Side-chain replacements in a minibinder against an AIG2-like protein

The target is an AIG2-like family protein from Symmachiella.

Target sequence: MQIFAYGSNMHTARLRARVSSAVPVGVGVVAQRRFVFHKRGLDGSGKADAFFTGAAEDRVWGVLFEIAAADKPVLDEFESVGVGYDDLTVEVELASGTMTEAVIYAARAEMLDVRLKPFCWYREFVLQGGRQHGLPADYLTDLSQFDVIRDADALRRQENWRLSGITNC

Starting binder sequence: MKLTKEQAQKALIRVLKKLSPQSLYKEEIDKFIKKFEKSIKNGEKYKITKREKKVIERLFSFLDSEEIMIRAIELGFNE

All structures and binding effects described here are computed predictions that experiments would have to confirm.

The first variant, Ser65Met+Glu66Asp, is predicted to fall far short of the starting binder, which remains the working design. In that design, binder Ser65 lies in a loop, where it hydrogen bonds to target Lys39 and fits against Glu79, Ser80 and Tyr85. Binder Glu66, at the start of helix 4, hydrogen bonds to the backbone of target Leu42. The variant cannot be placed reliably on the target, so its contacts are unknown. Methionine may be too long for the space that serine fills, but its effect cannot be separated from that of the aspartate.

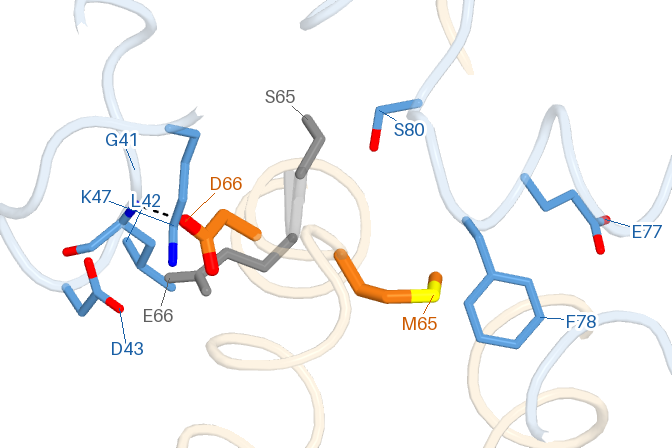
Ser65Met+Glu66Asp near target Leu42, Asp43, Lys47 and Ser80, with old side chains in gray, new ones in orange and target residues in blue. Here and below, any dashes link polar atoms that lie close in one sampled model; the text follows the consensus of the predictions, so the two can differ.

Ser61Val pushes predicted binding sharply downward. This position in binder helix 3 touches target Arg156 with either side chain, but with valine the backbone hydrogen bonds from binder residues 61 and 63 to target Lys47 disappear. Binder Asp64 also leaves target Tyr85, and the loop forms new backbone bonds with target Phe78. Valine branches close to the main chain, and its added bulk may displace the neighboring loop.

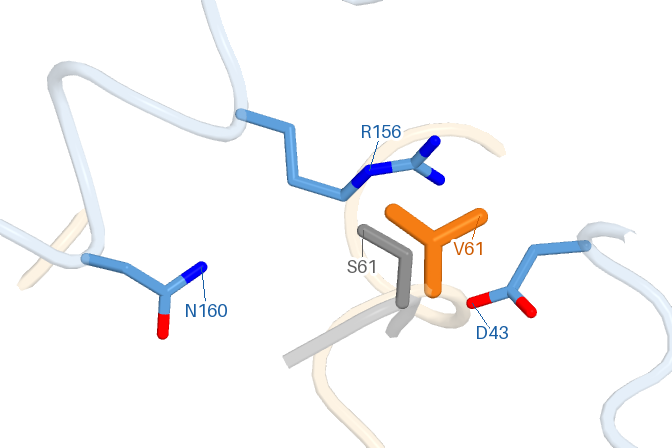
Ser61Val with target Asp43, Arg156 and Asn160.

The modelled interface after Ser61Trp is plausibly less stable, though the loss is smaller than with valine. The large ring keeps the contact with target Arg156 and also reaches Trp121, Phe125, Glu159, Asn160 and Leu163. Yet the same bonds to target Lys47 vanish, and binder Asp64 again parts from target Tyr85. Both larger residues thus seem to disturb the loop, and the extra surface buried by tryptophan may repay only part of the cost. Ser61 stays.

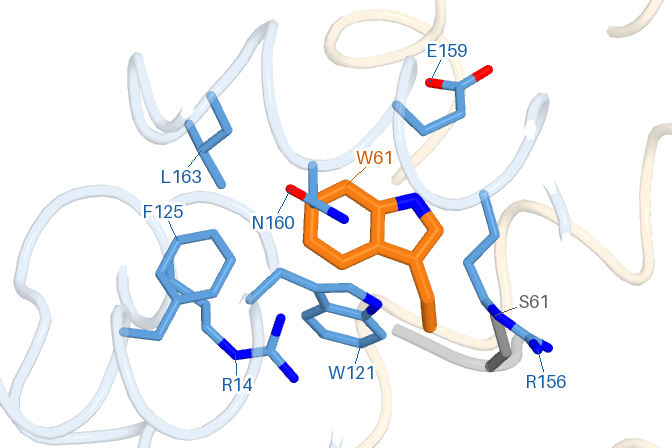
Ser61Trp among target Trp121, Phe125, Arg156, Glu159, Asn160 and Leu163.

In the presence of Ala11Ile+Glu66Pro, predicted binding appears enhanced, and this variant becomes the working design. In binder helix 1, Ala11 only grazes target Glu77, whereas isoleucine is long enough to rest against it. Binder Pro66 gives up the hydrogen bond to target Leu42 but still touches that residue, and it removes a negative charge from beside target Asp43. Proline also tends to suit the first turn of a helix. Either replacement could supply the gain. The backbone bond from binder Ser61 to target Lys47 is lost here too, so that loss alone is unlikely to explain the two preceding results.

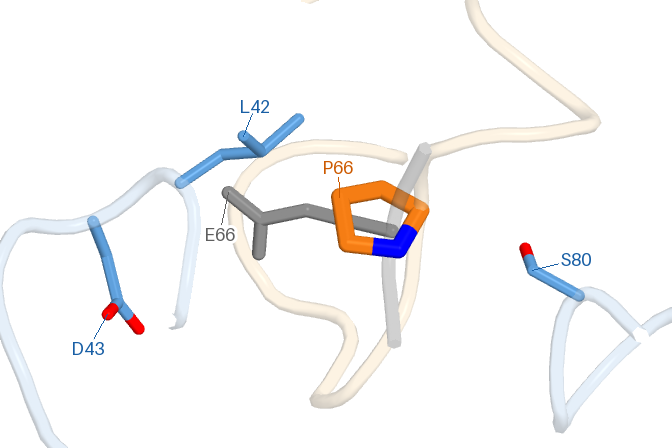
Glu66Pro with target Leu42, Asp43 and Ser80.

Val15Asp is computed to underperform the working design by a wide margin. Binder Val15, in helix 1, lies against target Phe78, an aromatic ring also contacted by binder Leu19 and Leu63. With aspartate, no dependable bound arrangement emerges. The likely cause is the cost of stripping water from a charged group and placing it in a nonpolar cluster, perhaps compounded by repulsion from target Glu77.

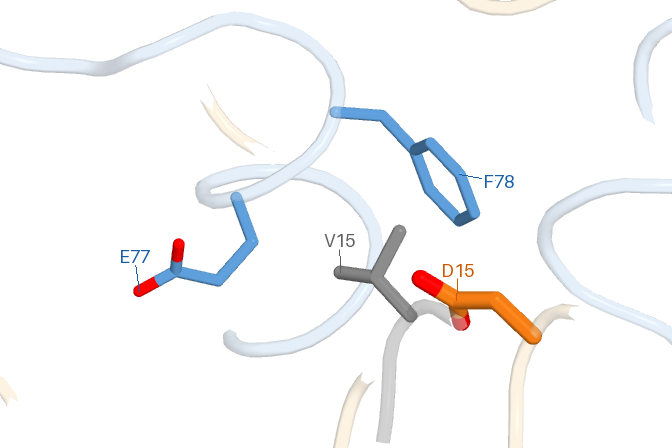
Val15Asp beside target Glu77 and Phe78.

Tyr25Glu+Ile68Leu moves predicted binding upward, and both replacements are carried forward. In a binder loop, Tyr25 scarcely reaches target Leu155, while glutamate settles against it, despite bringing its charge near target Glu159. In binder helix 4, Leu68 preserves the contact and backbone hydrogen bond that isoleucine makes with target Ser80 and adds a contact with Glu77. Leucine has the same volume but branches farther from the backbone, which may fit this surface better. Each position gains packing, so neither can take sole credit.

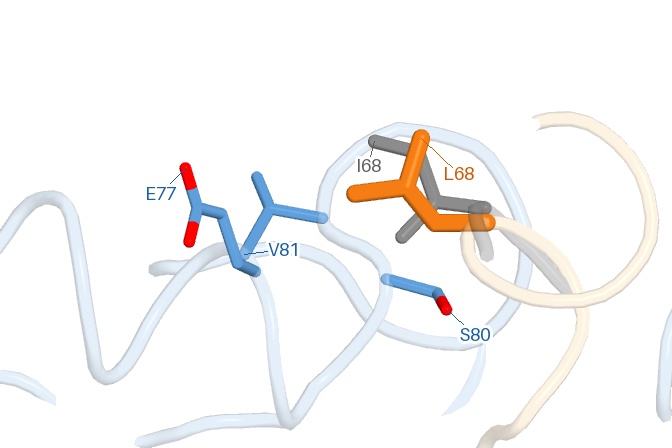
Ile68Leu with target Glu77, Ser80 and Val81.

After Leu24Ile+Leu63Tyr, the interface is expected to be much less stable. Both positions lie in binder loops. Leu24 spans target Leu155, Gln158, Glu159 and Arg162, but isoleucine reaches only Gln158 and Glu159. Binder Leu63 helps cover target Phe78, whereas the larger, more polar tyrosine lies against target Arg18 instead. Packing is therefore thinned in two separate patches, and either or both could account for the drop. The two leucines are retained.

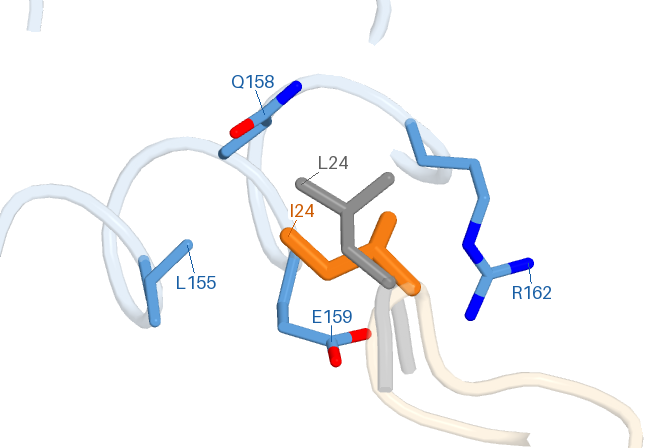
Leu24Ile alongside target Leu155, Gln158, Glu159 and Arg162.

With Ser23Glu, computed binding appears diminished. Binder Ser23, in the loop after helix 1, hydrogen bonds to target Glu159. Glutamate cannot donate that bond and finds no lasting partner on the target, and the adjacent binder Leu24 loses its contact with target Leu155. A negative charge in place of a hydrogen bond donor may shift this loop away from the acidic target residue.

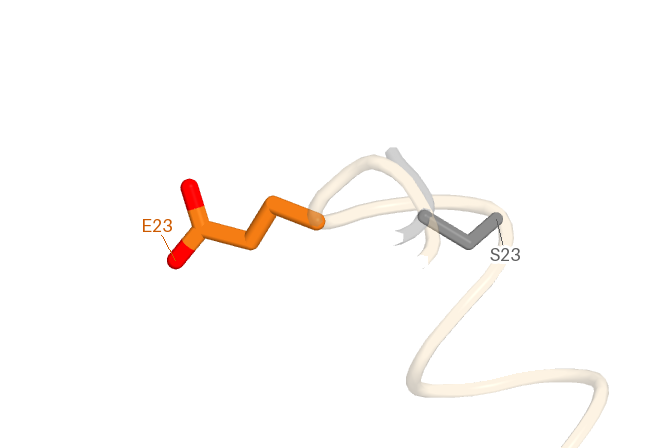
Ser23Glu, with the old binder superimposed on the new pose and no target residue near enough to be drawn.

Lys18Thr+Ser23Gln is predicted to roughly match the working design and is not adopted. In binder helix 1, threonine keeps the contacts of Lys18 with target Arg18 and Phe78 but no longer reaches Val74. Binder Gln23, like glutamate before it, makes no persistent target contact, and binder Leu24 loses some packing. The contacts do not explain why these losses cost so little. One reading is that the serine hydrogen bond is dispensable when position 23 stays neutral, although Thr18 could also be compensating.

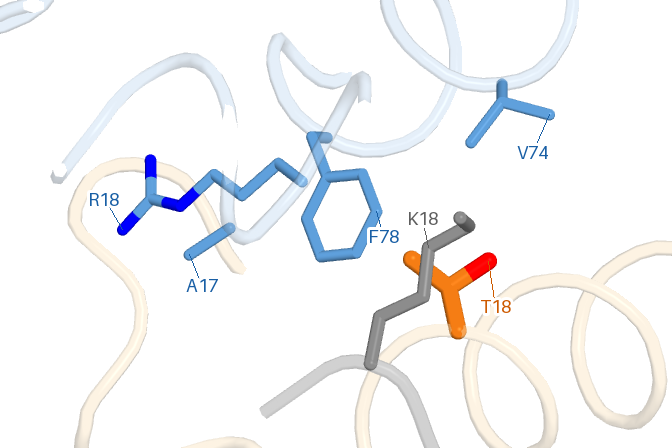
Lys18Thr with target Ala17, Arg18, Val74 and Phe78.

Phe62Glu pushes predicted binding upward and joins the working design. At the end of binder helix 3, Phe62 touches target Asn160 and makes a backbone hydrogen bond to target Arg14. Glutamate instead lies against target Arg156. An acidic side chain may suit this arginine-rich part of the target better than an aromatic ring does. No salt bridge appears at this position, however, and target Glu159 presents a like charge nearby, so the contacts explain the gain only in part.

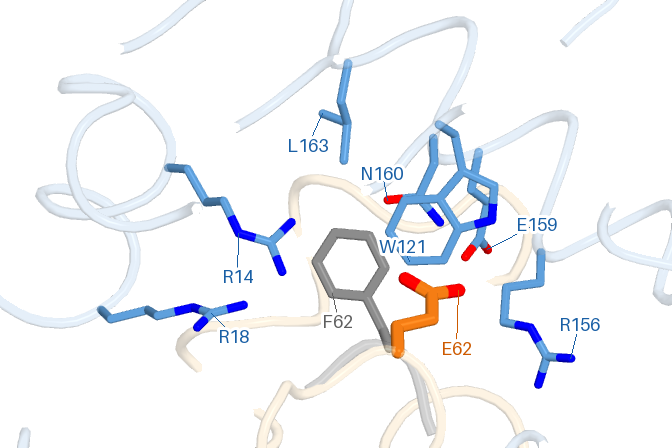
Phe62Glu among target Arg14, Arg18, Arg156, Glu159 and Asn160.

The modelled interface after Ile11Phe+Asp64Leu is plausibly far less stable, and no trustworthy structure of the complex is obtained. In the working design, binder Asp64 projects from its loop into a polar site, hydrogen bonding to target Ser8 and Tyr122 and forming a salt bridge with target Arg14. Leucine has a similar branched shape but can make none of these side-chain bonds. That is a likely source of the loss, although phenylalanine at binder position 11 might also crowd target Glu77, where isoleucine fits.

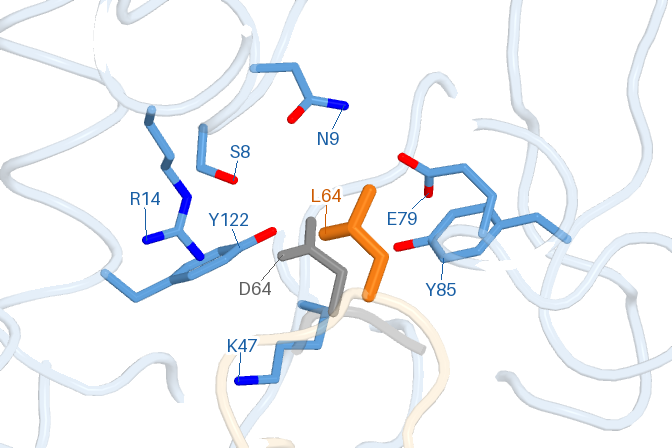
Asp64Leu with target Ser8, Arg14, Lys47, Glu79, Tyr85 and Tyr122.

In the presence of Ser65His, predicted binding appears weaker. Histidine keeps much of what this binder loop serine does, including the hydrogen bond to target Lys39 and the packing against Glu79 and Tyr85, and it adds a contact with target Lys47. It loses the hydrogen bond to the backbone of target Glu79. Farther away, binder Gln22, Ser23 and Leu24 lose contacts with target Leu163, Glu159 and Leu155, respectively. The ring may be accommodated only by a shift of the whole binder.

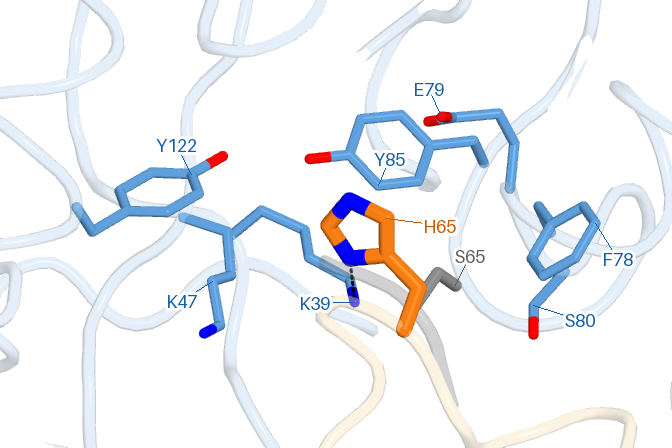
Ser65His among target Lys39, Lys47, Glu79, Ser80 and Tyr85.

Lys18Ile+Glu67Leu stands far below the working design in predicted binding. In helix 4, binder Glu67 forms a salt bridge with target Lys39, which leucine trades for nonpolar contacts with target Leu42 and Met111. Binder Ile18 touches only target Phe78, giving up the contacts of lysine with target Val74 and Arg18, including a hydrogen bond to the Arg18 backbone. Binder Asp64 also loses its bond to target Ser8. The added hydrophobic contact seems a poor exchange for these interactions, though the two replacements cannot be judged separately.

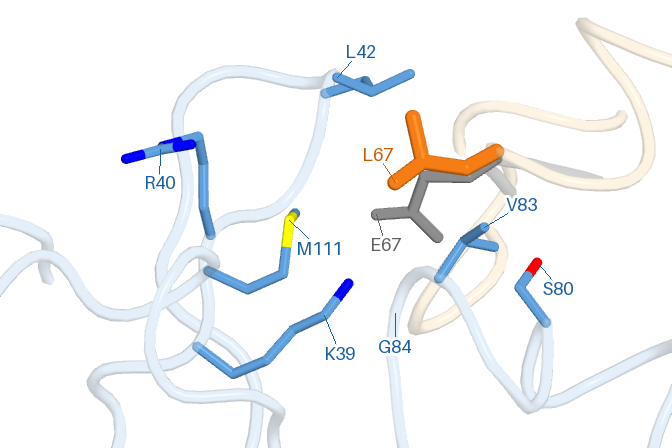
Glu67Leu with target Lys39, Leu42, Ser80, Val83 and Met111.

Leu59Lys+Glu67Asn sends predicted binding downward. In binder helix 3, Leu59 has only marginal contact with target Glu159, and lysine forms a salt bridge there. Binder Arg58, however, switches from target Glu159 to Asp153, so Glu159 merely changes partners. The shorter, neutral Asn67 of the binder keeps its contacts with target Ser80 and Val83 but lacks the bridge to Lys39. Both variants that remove this bridge fare worse, which suggests that it matters, although each carries a second replacement.

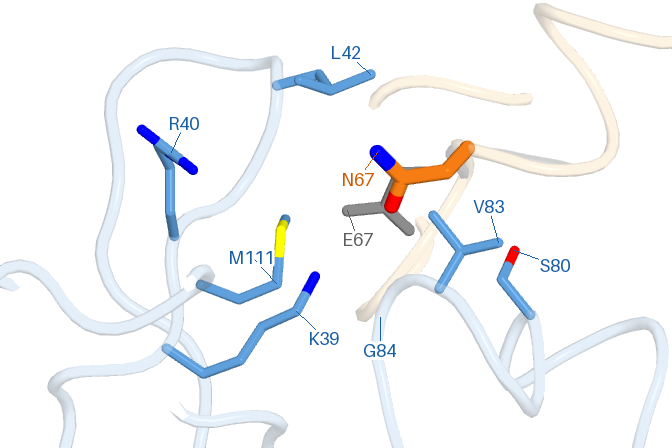
Glu67Asn with target Lys39, Leu42, Ser80 and Val83.

After Lys18His+Ser65Ala, the computed interface is plausibly less stable. Binder His18 preserves the interactions of lysine with target Arg18 and Phe78 but loses Val74. Binder Ala65 still fits against target Glu79 and Tyr85, yet without a hydroxyl it loses the hydrogen bonds to target Lys39 and the Glu79 backbone. Small size alone may therefore be insufficient at position 65, though His18 could share responsibility.

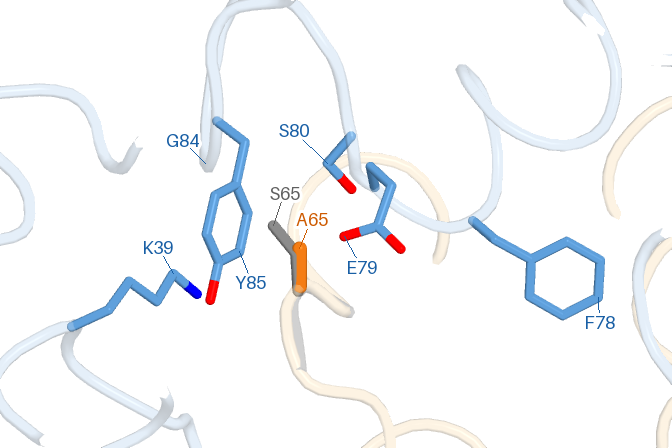
Ser65Ala with target Lys39, Glu79, Ser80 and Tyr85.

The best design overall is the working design carrying Ala11Ile+Tyr25Glu+Phe62Glu+Glu66Pro+Ile68Leu. It is predicted to bind far better than the starting binder, and its interface is modelled with confidence.

Final binder sequence: MKLTKEQAQKILIRVLKKLSPQSLEKEEIDKFIKKFEKSIKNGEKYKITKREKKVIERLFSELDSPELMIRAIELGFNE

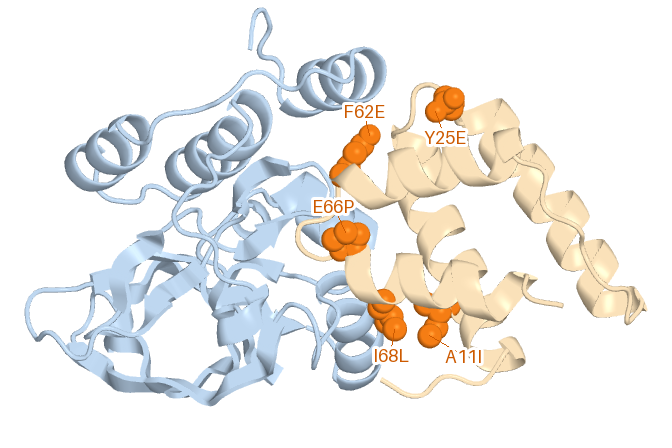
The whole final complex, with the target in pale blue, the binder in pale orange and side chains that differ from the start as orange spheres.

The predictions favor a binder that pairs a polar anchor with a nonpolar patch. The anchor consists of binder Asp64, bonded to target Ser8, Arg14 and Tyr122, a small hydroxyl-bearing Ser65 between target Lys39 and Glu79, and an acidic Glu67 that reaches target Lys39. The patch consists of binder Val15, Leu19 and Leu63 around target Phe78, flanked by binder Ile11, Arg14 and Leu68 at target Glu77. Along the target helix from Leu155 to Leu163, the favored binder residues are leucine at 24, a neutral residue at 23, a small serine at 61 and glutamate at 62. Binder Ile11 and Pro66 are supported only as a pair, as are Glu25 and Leu68. The predictions disfavor a negative charge at binder position 15 or 23, added bulk at 61 or 65, and variants that strip the anchor of its polar groups, even when the new side chains touch more of the target.